The target is the yippee-like protein from Mesangiospermae.

Target sequence: MEEVNGLRLYCCSNCRNHVALHDDVISKAFQGKSGRAFLFGHALNVSVGSKEDRELMTGLHTVADVYCSDCKQVLGWKYERAYEESQKYKEGKFVLEKAKIVRENCY

Starting minibinder sequence: MKKLTFEEAKKLLEEIAEKKGNKLAEPFIVRYGGEYEFFVAPNDEEMDKLVDDPDYEVEILALSPNFILAIARRKEN

Predicted structure:
Amino acid sequence: MEEVNGLRLYCCSNCRNHVALHDDVISKAFQGKSGRAFLFGHALNVSVGSKEDRELMTGLHTVADVYCSDCKQVLGWKYERAYEESQKYKEGKFVLEKAKIVRENCY
Amino acid sequence: MKKLTFEEAKKLLEEIAEKKGNKLAEPFIVRYGGEYEFFVAPNDEEMDKLVDDPDYEVEILALSPNFILAIARRKEN
Repeated sequence: MEEVNGLRLYCCSNCRNHVALHDDVISKAFQGKSGRAFLFGHALNVSVGSKEDRELMTGLHTVADVYCSDCKQVLGWKYERAYEESQKYKEGKFVLEKAKIVRENCY
Repeated sequence: MKKLTFEEAKKLLEEIAEKKGNKLAEPFIVRYGGEYEFFVAPNDEEMDKLVDDPDYEVEILALSPNFILAIARRKEN
């Protein structure tokens, strides 16, 4: 049985809006506010909220909440800036919480 | 997944930073030396054992083609 890799998507768990591509996953080993989260290189159909500074274990970051553009559910956050050099790989990337997204086959 | 000493983790971070032309601030490296644990895994699947452990707060300290480096702290029991 064969899978169609180019059509694998993640959807908003609330409204099924398409919010990310499987191929854009950078790492599944992140943690969000409610558990496991995934780091994506890009997000789709999202709105980015106000920037705020947060002190994480990995140092100071500027982040913004990320919302589904259709239903406004908070999906996770975007790393707007990382002040530690070792953390700059996160800049511009999106953390979407596993509990807020569902995987959907392309049919 | 392998637990690293602070000095092993620092060496990996310095190697990654040198290859990318970045430098780590000494206060950042020293700050992590006492109360944090460091783990390296070859991929997300192996790192999942730590990330899914309810006793740990985990952040990814570095990503490279061959490994994931994590910094972790035990949650209060």

However plausible they seem, the structures and binding effects described here are computed, not measured.

Problem: With arginine in place of its Tyr32, aspartate in place of Glu57 and isoleucine in place of Glu59, is the design a stronger binder?

Solution: No, it is predicted to be weaker. Neither version has a reliable placement on the target, so contacts cannot explain why. The starting design remains the baseline, the best so far, on which the next step builds.

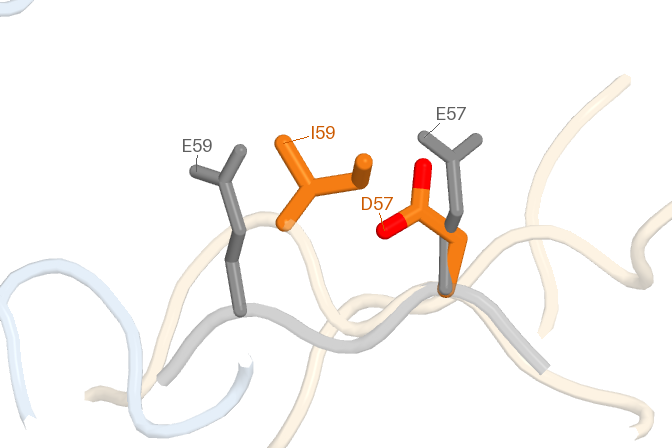
Binder substitutions Asp57 and Ile59, with old side chains gray and new ones orange; target residues, otherwise blue, are too distant to draw. Here and below, any dashes link polar atoms that lie close in one sampled model; the text goes by what most predictions agree on, which may be fewer bonds.

Problem: Is binding diminished with glutamine in place of the binder's Asp48 and glutamate in place of Ile60?

Solution: Yes, predicted binding is diminished. Again there is no trustworthy interface to interpret, and the baseline stays.

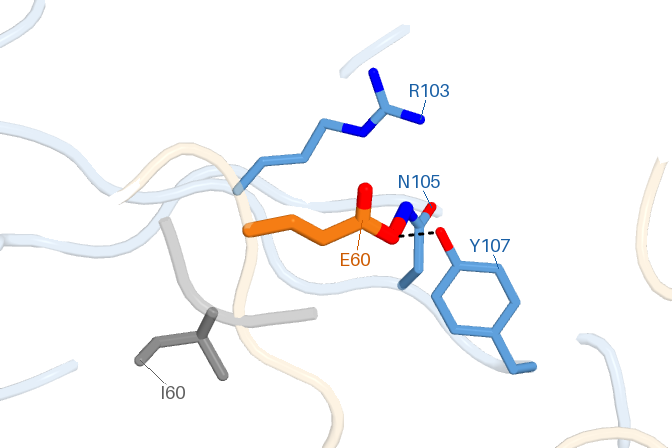
Glutamate in place of Ile60, with target Arg103, Asn105 and Tyr107.

Problem: Would you expect leucine in place of the binder's Val51 and isoleucine in place of Glu59 to destabilise the complex?

Solution: Yes, the modelled complex is likely destabilised. Its geometry is too uncertain to suggest a cause, and both substitutions are dropped.

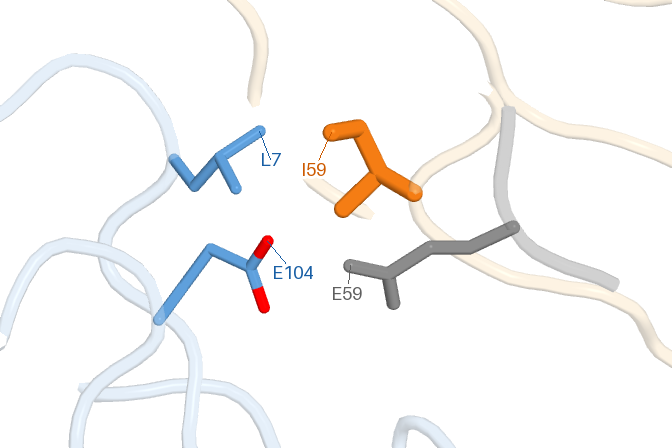
Isoleucine in place of Glu59, with target Leu7 and Glu104.

Problem: Do lysine in place of Glu14 and glutamates in place of Phe28 and Val30 give this binder better affinity than the baseline has?

Solution: Yes, far better predicted affinity, and the binder now has a well-defined position. Its Glu28, in the second helix, hydrogen-bonds to the side chain and backbone of target Ser86 and rests against target Glu84 despite their like charges. Binder Lys14 and Glu30 make no lasting target contact. Phenylalanine's side chain cannot form those hydrogen bonds, which may explain the gain, but no substitution is tested alone. All three enter the baseline.

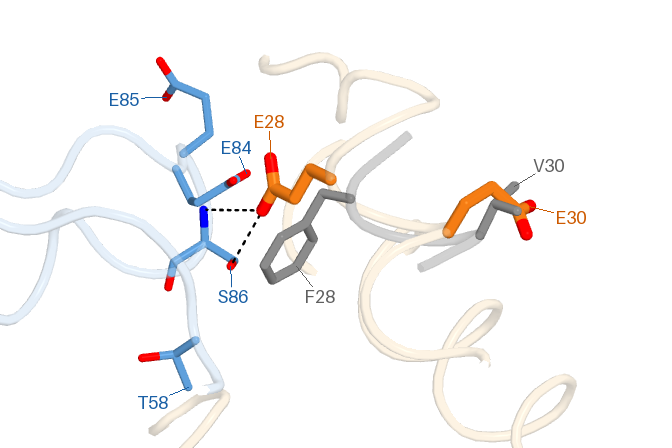
Glutamates in place of Phe28 and Val30, with target Thr58, Glu84, Glu85 and Ser86.

Problem: Would glutamate in place of Asp44 and aspartate in place of Leu63 likely compromise the binder's hold?

Solution: Yes, the predicted hold is severely compromised. In the baseline, Asp44 hydrogen-bonds to target Ser27 and the backbone of target Lys28, while Leu63 lies against target Ser27 and Tyr89. The variant has no dependable placement. A longer acid may overshoot those bonds, or a charge may be unwelcome beside the aromatic ring. Neither is kept.

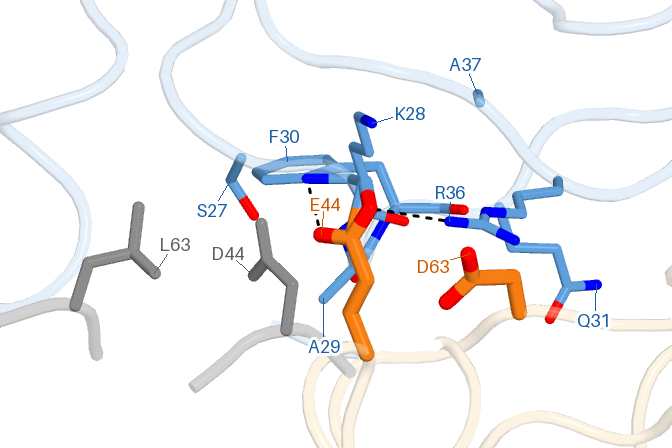
Binder substitutions Glu44 and Asp63, with target Ser27, Lys28, Ala29 and Phe30.

Problem: With tyrosine in place of its Ile60, would the design bind more weakly than the baseline, or more strongly?

Solution: Much more weakly, by prediction. Ile60, in the binder's second strand, nestles against target Ala29 and Phe30 and makes a backbone hydrogen bond to target Tyr89. With tyrosine the docking becomes uncertain, perhaps because the ring is too bulky. Isoleucine stays.

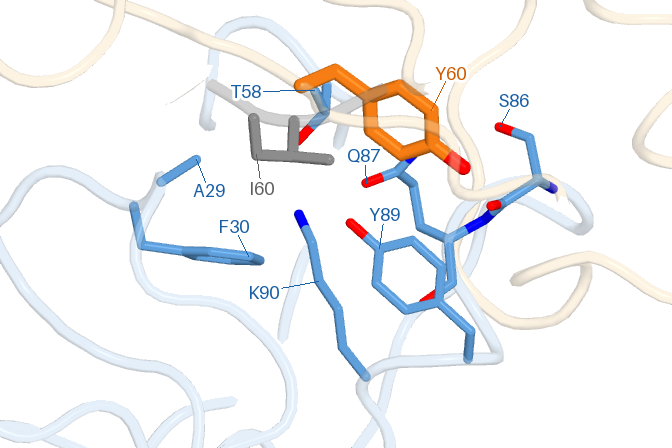
Tyrosine in place of Ile60, with target Ala29, Phe30 and Tyr89.

Problem: Is the variant with glutamate in place of Asp44, threonine in place of Asp53 and methionine in place of Ala72 a stronger binder?

Solution: No, it is computed to be far weaker, and its position is unresolved. Baseline Asp53 and Ala72 only graze target Gln31 and Met57, respectively. Disturbing Asp44's hydrogen bonds is again a possible cause, though the other substitutions could contribute. The baseline stands.

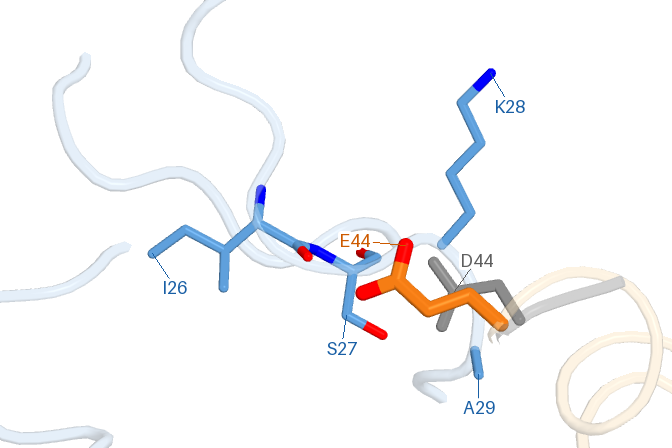
Glutamate in place of Asp44, with target Ile26 through Ala29.

Problem: Is binding diminished with valine in place of the binder's Leu24, aspartate in place of Leu50 and arginine in place of Leu63?

Solution: Yes, modelled binding is greatly diminished, with no clear interface left. Leu24 only brushes target Glu85 and Ser86, and Leu50 target Gln31, whereas Leu63 sits against target Ser27 and Tyr89. Trading hydrophobic side chains for charges could spoil that fit or the binder's own fold. The leucines remain.

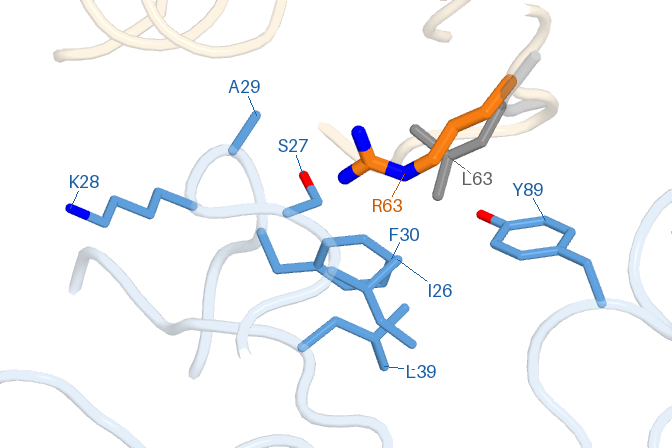
Arginine in place of Leu63, with target Ser27, Phe30, Leu39 and Tyr89.

Problem: Would you expect lysine in place of the binder's Ile60 to destabilise the complex?

Solution: Yes, strong destabilisation is predicted, and no reliable arrangement emerges. A flexible, charged side chain probably suits nonpolar target Ala29 and Phe30 poorly. Taken with the tyrosine result, this suggests a need for a compact hydrophobic residue. Ile60 is retained.

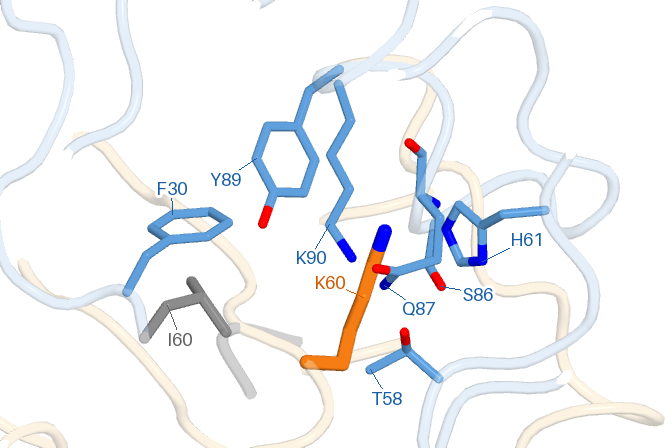
Lysine in place of Ile60, with target Phe30, Tyr89 and Lys90.

Problem: Do glutamine in place of Tyr32 and serine in place of Asp52 give this binder better affinity than the baseline has?

Solution: No, predicted affinity is about equal. Position 32 goes from leaning on target Thr58 to skimming it and target Met57, and position 52 loses its salt bridge to target Arg36. New packing of binder Asp48 against target Arg36, and Val51 against target Gln31, may compensate. The baseline is unchanged.

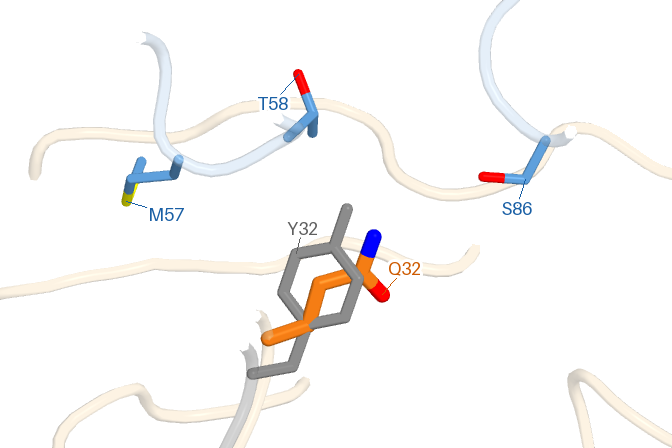
Glutamine in place of Tyr32, with target Met57, Thr58 and Ser86.

Problem: Would serine in place of Ala25 likely compromise the binder's hold?

Solution: Unlikely; the hold is expected to tighten. Ala25, in a loop, has no persistent target contact. Serine just reaches target Glu84, while binder Asn22 loses a hydrogen bond to target Glu85, so the contacts do not explain the gain. Ser25 joins the baseline.

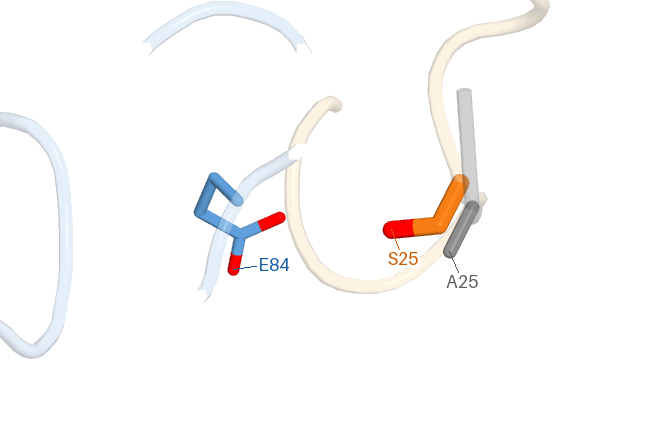
Serine in place of Ala25, with target Glu84.

Problem: With alanine in place of its Asp48, would the design bind more weakly than the baseline, or more strongly?

Solution: More strongly, by prediction. This third-helix position exchanges a salt bridge with target Arg36 for packing against it. Binder Val51 also settles against target Gln31, while Ile71 loses its packing with target Met57. Alanine favors helices more than aspartate does and costs less to remove from water, which may outweigh the lost charge pair. Ala48 is carried forward.

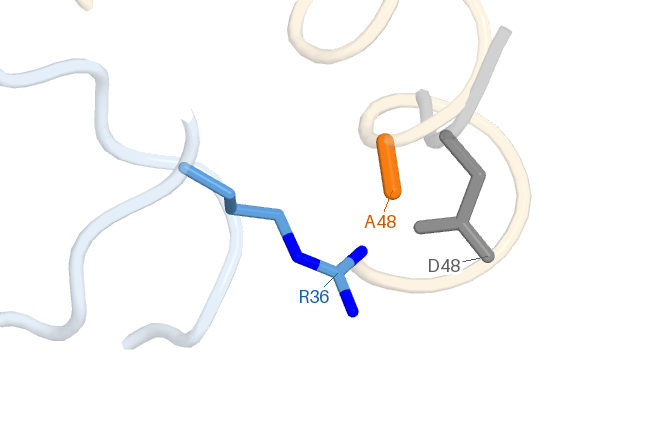
Alanine in place of Asp48, with target Arg36.

Problem: Is the variant with isoleucine in place of Glu59 a stronger binder?

Solution: No, it is predicted to be far weaker. Glu59 lies along the target loop of Leu56, Met57 and Thr58, hydrogen-bonding to the backbone of the latter two and to the threonine hydroxyl. Isoleucine's side chain can make none of these bonds, probably explaining why the variant has no definite placement. Glutamate stays.

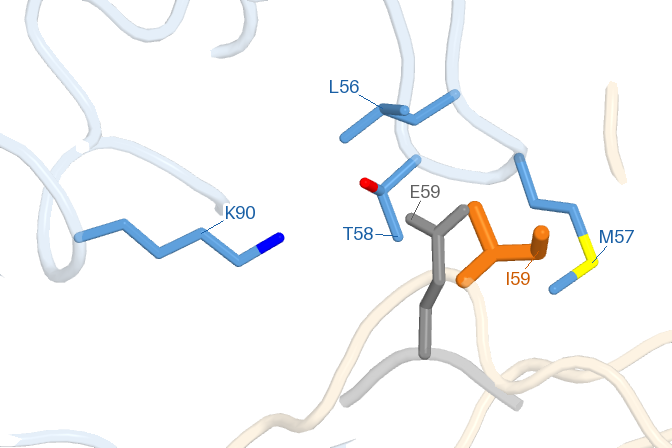
Isoleucine in place of Glu59, with target Leu56, Met57, Thr58 and Lys90.

Problem: Is binding diminished with asparagines in place of the binder's Arg31 and Val58, and histidine in place of Val51?

Solution: Yes, computed binding is sharply diminished, and the docking is uncertain. Arg31 forms a salt bridge with target Glu84 and rests on target Gly59. Both valines pack against target Gln31 and make backbone hydrogen bonds to it, and Val51 also meets target Ala29 and Arg36. Lost charge pairing or disrupted packing could be responsible. None of the substitutions is kept.

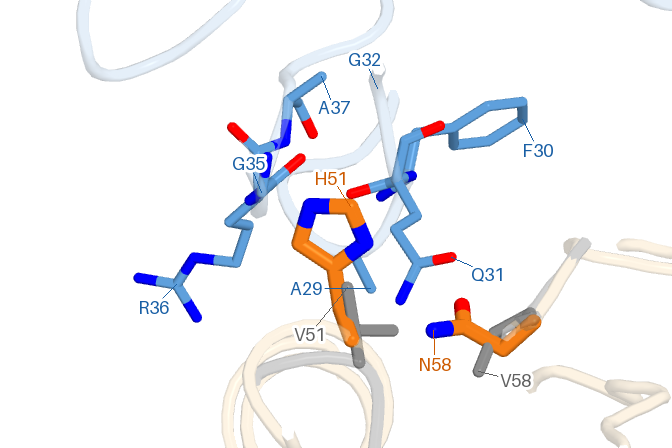
Binder substitutions His51 and Asn58, with target Ala29, Gln31 and Arg36.

Problem: Would you expect histidine in place of the binder's Leu61 to destabilise the complex?

Solution: Yes, the modelled complex is greatly destabilised and loses its defined geometry. Leu61 makes a backbone hydrogen bond to target Gln87. Histidine could offer the same backbone, so the trouble presumably lies in fitting its polar ring. Leucine remains.

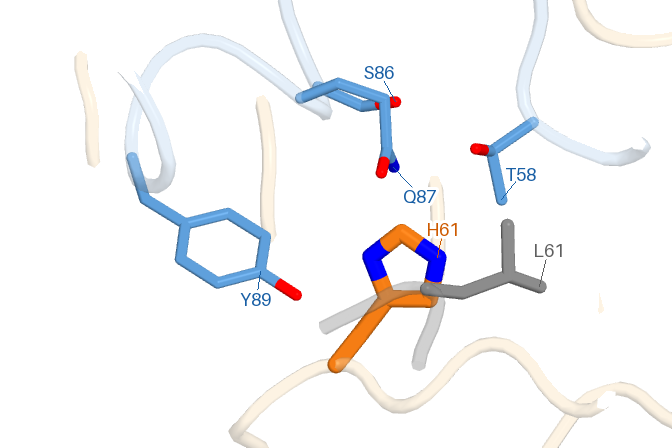
Histidine in place of Leu61, with target Thr58, Ser86, Gln87 and Tyr89.

Problem: Do glutamate in place of Lys14 and leucine in place of Tyr32 give this binder better affinity than the baseline has?

Solution: Yes, better predicted affinity. Tyr32 makes only glancing contact with target Met57, Thr58, Ser86 and Gln87; leucine has no steady target partner, nor does either residue at position 14. The benefit may be indirect: binder Asn22 now packs against and hydrogen-bonds to target Glu85, and Arg31 gains a hydrogen bond to the backbone of target Met57. Both substitutions enter the baseline, their separate effects unknown.

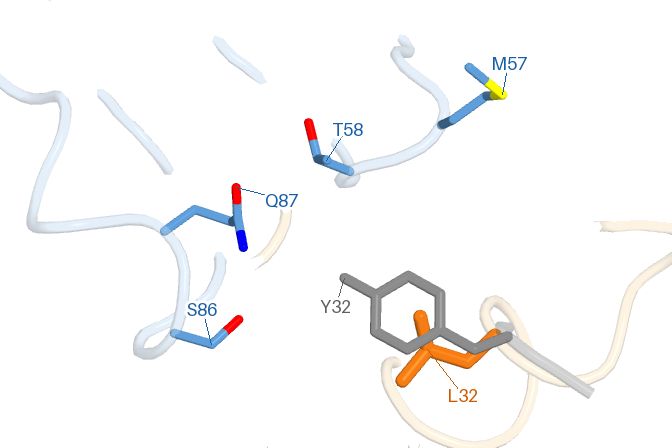
Leucine in place of Tyr32, with target Met57, Thr58, Ser86 and Gln87.

Problem: Would valine in place of Arg31 and phenylalanine in place of Leu63 likely compromise the binder's hold?

Solution: Yes, the predicted hold is badly compromised. Valine only grazes target Met57, giving up arginine's hydrogen bond there, its salt bridge to target Glu84 and its packing against target Thr58 and Gly59. Binder Asn22 also lets go of target Glu85. Phe63 keeps leucine's contacts with target Ser27 and Tyr89 and adds target Phe30, so losing arginine seems the likelier cause, though neither change is isolated. Both are dropped.

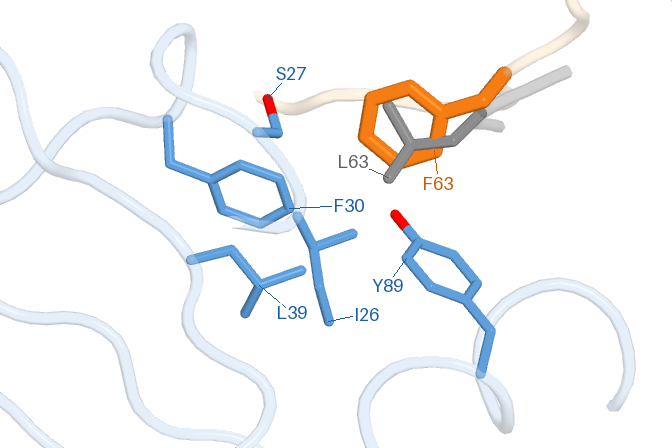
Phenylalanine in place of Leu63, with target Ser27, Phe30 and Tyr89.

The best design overall is: MKKLTFEEAKKLLEEIAEKKGNKLSEPEIERLGGEYEFFVAPNDEEMAKLVDDPDYEVEILALSPNFILAIARRKEN

It carries Ser25, Glu28, Glu30, Leu32 and Ala48, with position 14 back at glutamate. It is predicted to bind far better than the start, through a confidently modelled interface.

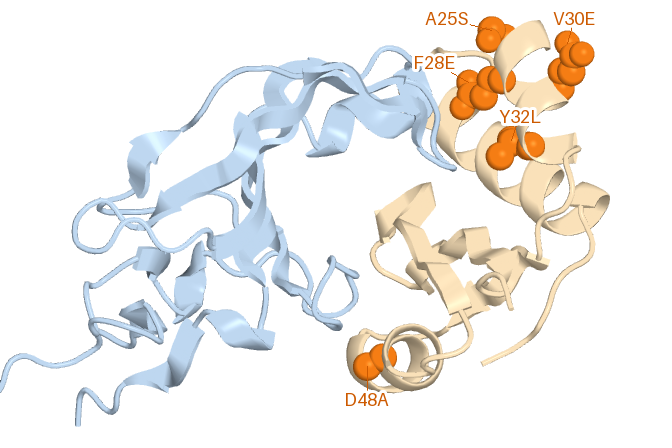
The final complex, with the target pale blue, the binder pale orange and side chains that differ from the start as orange spheres.

The predictions most clearly favor a second binder strand with Glu59 to hydrogen-bond to target Met57 and Thr58, compact hydrophobic Ile60 against target Ala29 and Phe30, and Leu61 beside target Thr58 and Gln87. Single substitutions also support serine at binder position 25 and a small alanine at 48, facing target Arg36.

With less certainty, because they change only in groups, the predictions favor binder Glu28 bonding to target Ser86, long, positive Arg31 pairing with target Glu84, short, acidic Asp44 at target Ser27, nonpolar Val51 and Val58 around target Gln31, and Leu63 against target Tyr89. They argue against isoleucine at binder position 59, tyrosine or lysine at 60 and histidine at 61, and more tentatively against shortening Arg31, lengthening Asp44 or putting a charge at 63.